Biochemist: We have a nanobody against a DUF1795 domain-containing protein from Pseudonocardiaceae, each numbered sequentially along its chain.

Target: MVATLPVPIEFSLPAGWLSAPPDEVGAGGSAFVALHPPASAGFTANITIAGEIRESYIPLAHVADEAVETLRRTDPDVRLGKRKESGSPENPGLTQSVRLSTVLDGRRLDVVQLQVFLGMWDKRDPRRRAVLHVVLSALPEQFDQVAEDFQKFVSTIRPEEGEHTR

Starting design: EVQLVESGGGVVQPGGSLRLSCAASGFILSTGKNYWYRQAAGIERELIASISADGSTNYVDSVKGRFTISRDNSENTMYLQMNSLRAEDTGLYYCASFQFPNAILGIAYEYWGQGTLVTVSS

Predicted starting complex, target first:
Amino acid sequence: MVATLPVPIEFSLPAGWLSAPPDEVGAGGSAFVALHPPASAGFTANITIAGEIRESYIPLAHVADEAVETLRRTDPDVRLGKRKESGSPENPGLTQSVRLSTVLDGRRLDVVQLQVFLGMWDKRDPRRRAVLHVVLSALPEQFDQVAEDFQKFVSTIRPEEGEHTR
Amino acid sequence: EVQLVESGGGVVQPGGSLRLSCAASGFILSTGKNYWYRQAAGIERELIASISADGSTNYVDSVKGRFTISRDNSENTMYLQMNSLRAEDTGLYYCASFQFPNAILGIAYEYWGQGTLVTVSS
Repeated sequence: MVATLPVPIEFSLPAGWLSAPPDEVGAGGSAFVALHPPASAGFTANITIAGEIRESYIPLAHVADEAVETLRRTDPDVRLGKRKESGSPENPGLTQSVRLSTVLDGRRLDVVQLQVFLGMWDKRDPRRRAVLHVVLSALPEQFDQVAEDFQKFVSTIRPEEGEHTR
Repeated sequence: EVQLVESGGGVVQPGGSLRLSCAASGFILSTGKNYWYRQAAGIERELIASISADGSTNYVDSVKGRFTISRDNSENTMYLQMNSLRAEDTGLYYCASFQFPNAILGIAYEYWGQGTLVTVSS
């Protein structure tokens, strides 16, 4: 089942990235999936987006800590790298790097993630806000190829300016 | 050990039929998106049919109405039923599977079979 975002967003995919319907590729926990072919060692670098509504007083750092804890329940070898907070009080951001391992075809693979948390206030209820969880996953040998693309992609994400909400 | 193994290729006359099989071991086909590709001599490999995790199917125009992709989840096998075969269908047929079984970990990978030869003699 495909997840939905708590707020409509728009963005621009960088060249070389292909969107994939999450339910077609078995990634139903995400609202959006983009893939960067070709695979390396069978692994395809990818970007996923999910979102949730949180109480506005909860810091993004707390949400980011929960994400790491969730990963550790699945993969106890998870290692948290650098964390950086940015943005404004109205539109806060947090980026963190995470390293994890998995077993694929009897081989151990190291996976690097860049996780970005973006807070967007919900004008319908200011006590709550949308938090987007935008994640790049890649093998170390793919990472330098795609990291700049991911940073550019994240910079294009914004609330949709469709029909006015006045 | 993870494998995709194609079978069912052979020589057939134009207008004939063949059924290809792709048996998976070491992973579950129905959790991902699965594909049949073919490659004629001197030509790049082309996608011809797919079946998604949710069961939806897609075909390129050149095989629509003649080929049917299907999956038997209890046997962990997918099939390509090829009818009304033509000389231009001659080639090496591959199955492939794209898997994204752990979205939390962001693990997306693909597997390929070795191919099975189909010759349509005219």

How does the nanobody sit?

Structural biologist: Every structure and binding outcome here is computed, with no measurement behind it. CDR3 supplies most of the interface. Its backbone at Leu105, Gly106, Ala108 and Glu110 hydrogen-bonds to target Gln113, Asn46, Thr44 and Gly42, respectively, while its Phe98 and Phe100 cover a patch including target Val25, Val33 and Leu35. In CDR1, Lys33 forms a salt bridge with target Glu24, which CDR2 also touches.

Biochemist: Taking the best design so far as the parent each time, should we consider N102T a downgrade?

Structural biologist: Yes, a large predicted downgrade. Asn102 in CDR3 only grazes target Thr74, yet the threonine variant cannot be placed reliably. That contact doesn't explain the loss; perhaps asparagine supports the loop's shape.

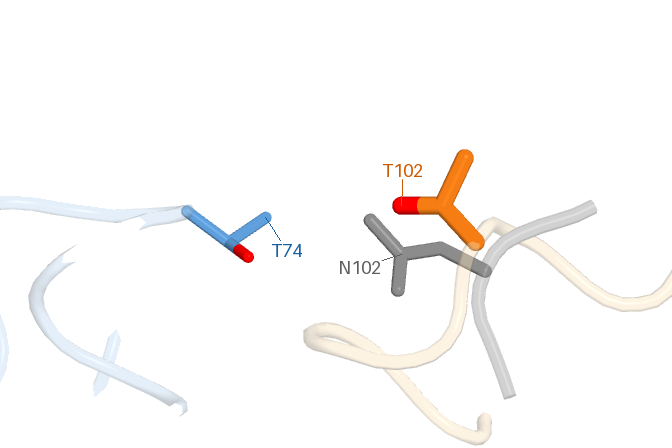
N102T laid onto the parent's pose near target Thr74, with the old side chain gray, the new one orange and the target blue. Throughout, dashed lines are the polar contacts of just the one model drawn; the text counts only contacts that most of the models share.

Biochemist: What's the effect of D54N/F98L/I107V on binding?

Structural biologist: Positive, by prediction, so this becomes the parent. In CDR2, Asp54 sits near the like charge of target Asp23, whereas neutral asparagine hydrogen-bonds to it. In CDR3, Leu98 keeps target Val25 but gives up Leu35 and Thr44, and Val107 trades target Thr102 for Phe43 and Leu109. Other contacts shift too: binder Tyr109 gains a hydrogen bond to the backbone of target Ala41, while binder Phe100 leaves target Asn46 and Thr48. Relieving repulsion plausibly helps, but this variant cannot apportion credit.

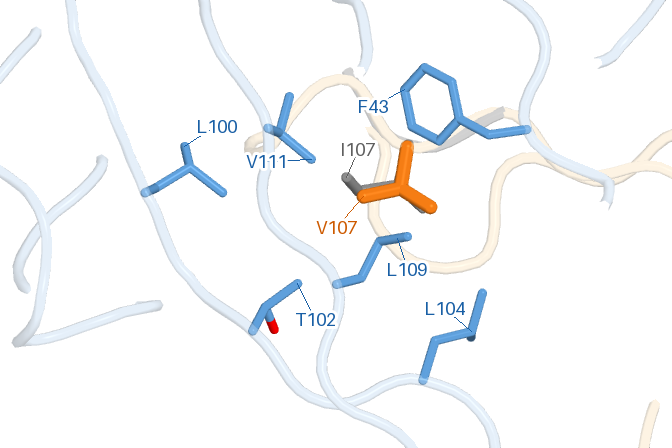
I107V among target Phe43, Thr102 and Leu109.

Biochemist: Does Y111K impair binding?

Structural biologist: Yes, predicted binding is severely impaired. Tyr111 in CDR3 hydrogen-bonds to target Asp105. Lysine might seem a natural partner for that acid, but no convincing complex emerges, suggesting that charge cannot replace the ring and its hydroxyl.

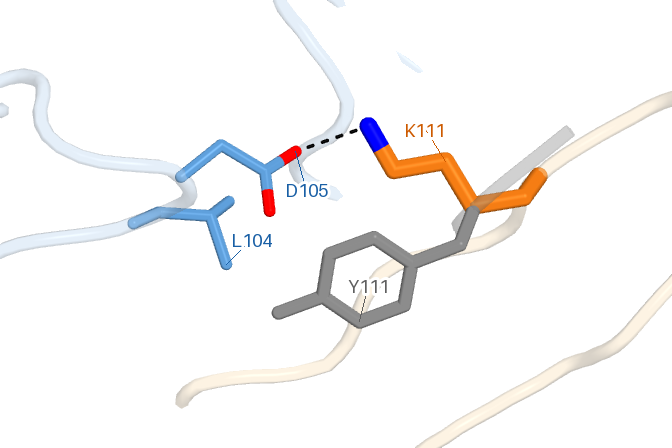
Y111K beside target Leu104 and Asp105.

Biochemist: Does A108T reduce affinity?

Structural biologist: Yes, computed affinity falls sharply. Binder Ala108 pairs backbone to backbone with target Thr44, and with threonine the binding mode becomes uncertain. A branched side chain may fit poorly where the chains run so close.

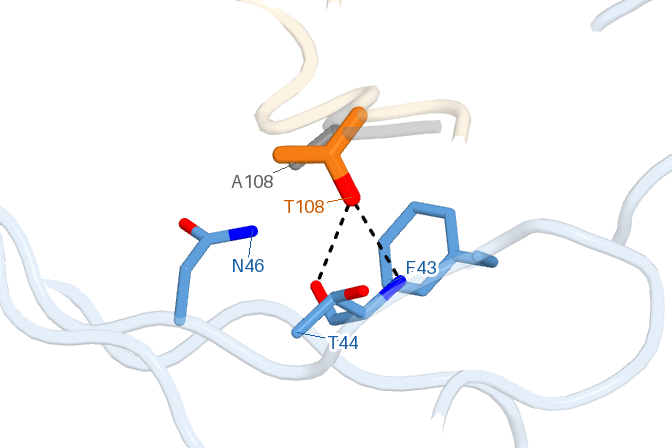
A108T near target Phe43, Thr44 and Asn46.

Biochemist: Is V107I a downgrade from the parent?

Structural biologist: No, a predicted upgrade, and it is carried forward. The restored isoleucine touches target Phe43 and Leu109, just as valine does. With the partners unchanged, my inference is that its extra carbon fills this hydrophobic site better.

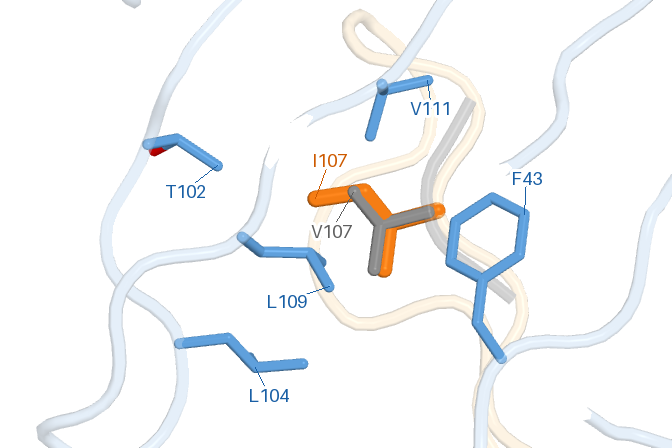
V107I with target Phe43, Leu104 and Leu109.

Biochemist: What does S56N do to binding?

Structural biologist: Neutral, in the prediction, so the parent stays. Either side chain at this CDR2 position merely brushes target Glu24, which probably leaves little to gain or lose.

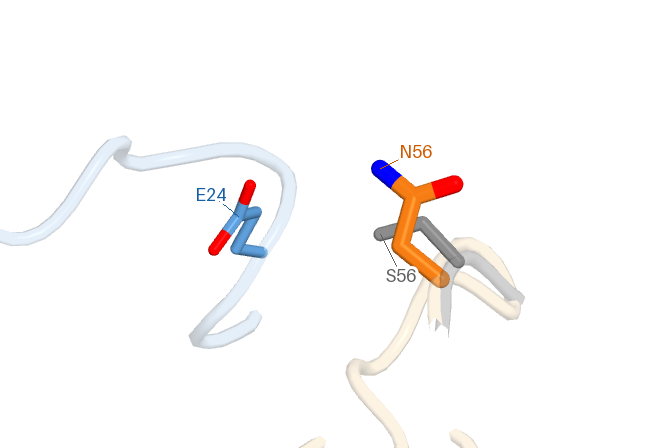
S56N beside target Glu24.

Biochemist: Does A53S/A108I/Y109R impair binding?

Structural biologist: Yes, modelled binding is far worse. In the parent, Ala53 and Ala108 make backbone hydrogen bonds with target Glu24 and Thr44. Binder Tyr109 bonds to target Ala41 and lies against target Gly42, Phe43 and Leu104. The variant has no dependable placement. Losing the ring or crowding either backbone pairing could be responsible.

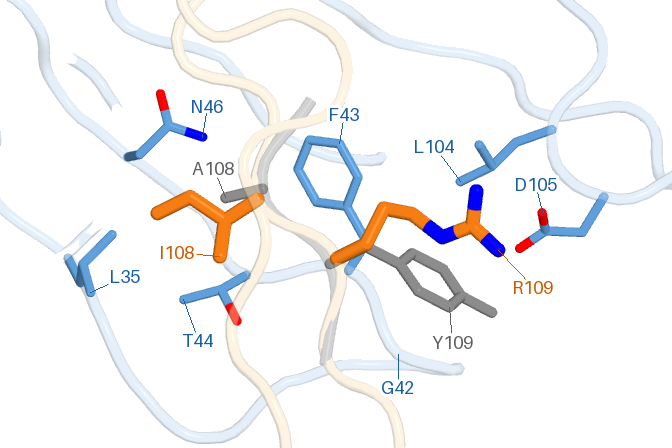
Y109R and A108I laid onto the parent's pose near target Leu35, Phe43, Thr44 and Leu104.

Biochemist: Does G106I lower affinity?

Structural biologist: Yes, expected affinity drops steeply. The backbone of binder Gly106 bonds to target Asn46, and with isoleucine no trustworthy arrangement appears. The loop may need glycine's small size or its unusual backbone freedom.

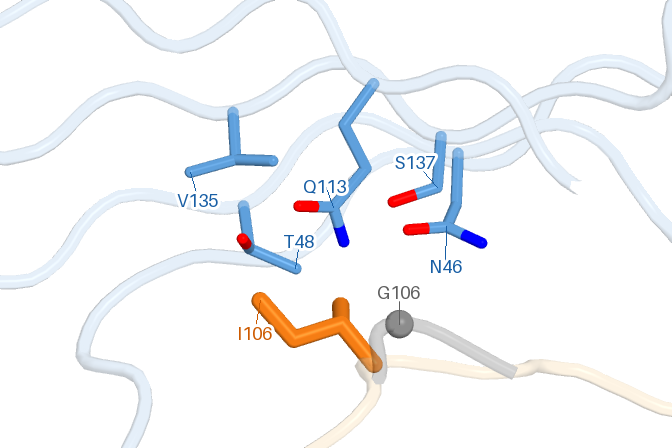
G106I near target Asn46, Thr48, Gln113 and Ser137.

Biochemist: Should L98N count as a downgrade?

Structural biologist: Yes, a large one by prediction. Binder Leu98 rests against target Val25, while the asparagine variant cannot be positioned with confidence. Asparagine is similar in size but polar, so it probably suits this greasy patch poorly.

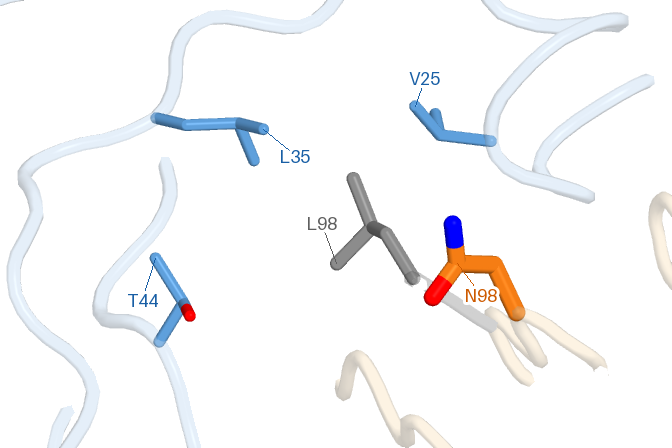
L98N facing target Val25, Leu35 and Thr44.

Biochemist: How would you sum up the effect of G106H/I107W/Y109S?

Structural biologist: Negative, and strongly so in the model. The parent's residues here meet target Asn46, Leu109 and the stretch from Ala41 to Phe43, among others; the variant's contacts are too uncertain to describe. Histidine and tryptophan add bulk while serine removes a ring, and any of these could hurt.

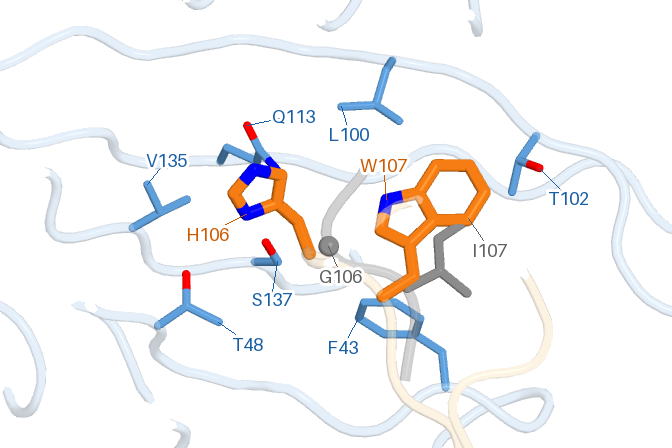
G106H and I107W among target Phe43, Thr48, Thr102 and Gln113.

Biochemist: Does A108I alone impair binding?

Structural biologist: Yes, predicted binding suffers greatly. Isoleucine keeps the backbone bond to target Thr44 and even adds contact with target Leu35 and Asn46, so the contacts don't account for the loss. Since threonine also fares badly, I suspect branching strains the fit.

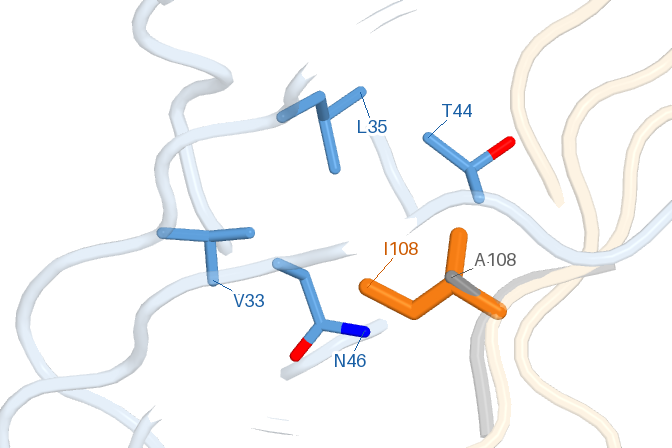
A108I beside target Leu35, Thr44 and Asn46.

Biochemist: Does A103L reduce affinity?

Structural biologist: No, predicted affinity increases, making this the new parent. Ala103 in CDR3 has no consistent partner, whereas leucine reaches Ala27 and Gly29 in a target loop. The longer side chain seems to cover surface that alanine leaves open.

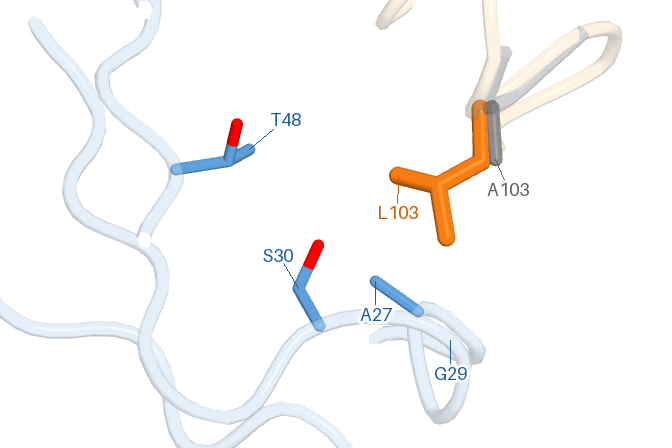
A103L near target Ala27, Gly29 and Ser30.

Biochemist: Is I107R a step down from that parent?

Structural biologist: Yes, a long step down in computed binding. Isoleucine nestles against target Phe43 and Leu109, while arginine yields no credible complex. Burying a long, charged side chain among those hydrophobic residues is probably costly.

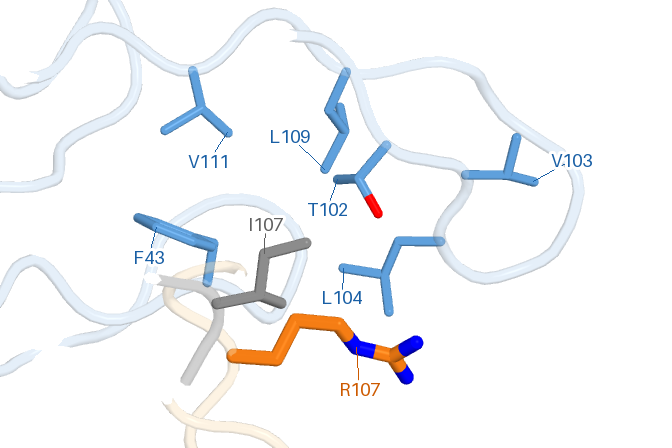
I107R among target Phe43, Leu104, Leu109 and Val111.

Biochemist: What's the effect of L103W/L105I/Y111F?

Structural biologist: Negative, by a wide predicted margin. Binder Trp103 retains target Ala27 and Gly29. Binder Ile105 keeps the backbone bond to target Gln113 and contact with Thr74, but exchanges target Asp75, Leu100 and Thr102 for Leu71. Binder Phe111, lacking the hydroxyl, lets go of target Asp105. Packing is also lost between binder Ile107 and target Leu109, and between binder Tyr109 and target Ala41. The loop appears less well seated, though no single substitution can be blamed.

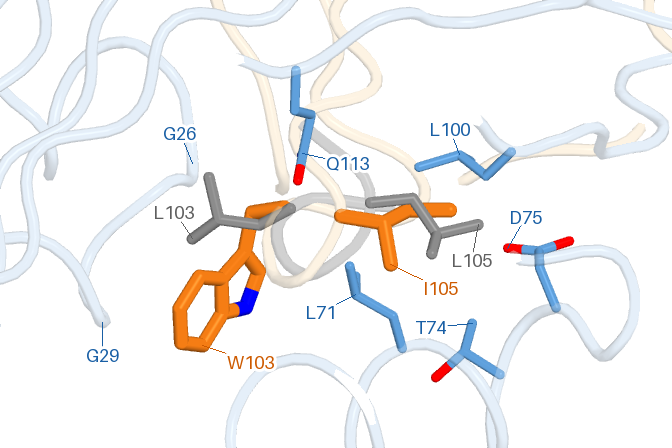
L105I and L103W with target Gly29, Leu71, Thr74, Leu100 and Gln113.

Biochemist: Does L98F impair binding?

Structural biologist: No, modelled binding is about the same, and the parent keeps leucine. Phenylalanine holds target Val25 and regains target Leu35 and Thr44. Binder Phe100 picks up target Asn46, while binder Glu110 gains packing against target Gly42 but loses its hydrogen bond to Thr44. These changes may cancel out.

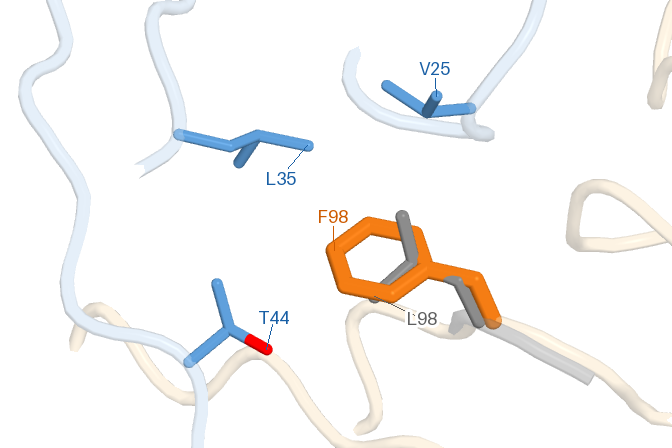
L98F facing target Val25, Leu35 and Thr44.

Biochemist: Which design comes out best overall?

Structural biologist: The one carrying D54N/F98L/A103L, which is predicted to bind far better than the start, with a confidently modelled interface.

Its sequence: EVQLVESGGGVVQPGGSLRLSCAASGFILSTGKNYWYRQAAGIERELIASISANGSTNYVDSVKGRFTISRDNSENTMYLQMNSLRAEDTGLYYCASLQFPNLILGIAYEYWGQGTLVTVSS

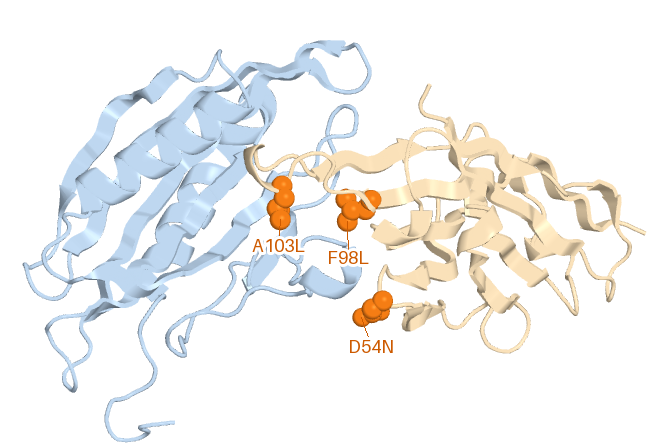
The final complex, with the target pale blue, the binder pale orange and side chains that differ from the start as orange spheres.

Biochemist: What does this target want from a binder?

Structural biologist: The predictions favor a CDR3 that hydrogen-bonds through its backbone, with small Gly106 and Ala108 set between well-fitted hydrophobic side chains. On the binder, isoleucine beats valine at 107, leucine beats alanine at 103, and either leucine or phenylalanine serves at 98. Its Tyr111 suits target Asp105. Binder Leu105 and Tyr109 also look worth keeping, although they change only in combinations.

Opposite the target's acidic Asp23 and Glu24, the favored design offers Lys33 and neutral Asn54, though neither contribution is isolated. In the binder, the predictions argue against bulk at 106, branching at 108, a positive charge at 107 or 111, a polar residue at 98, and threonine in place of Asn102, however slight that residue's contact appears.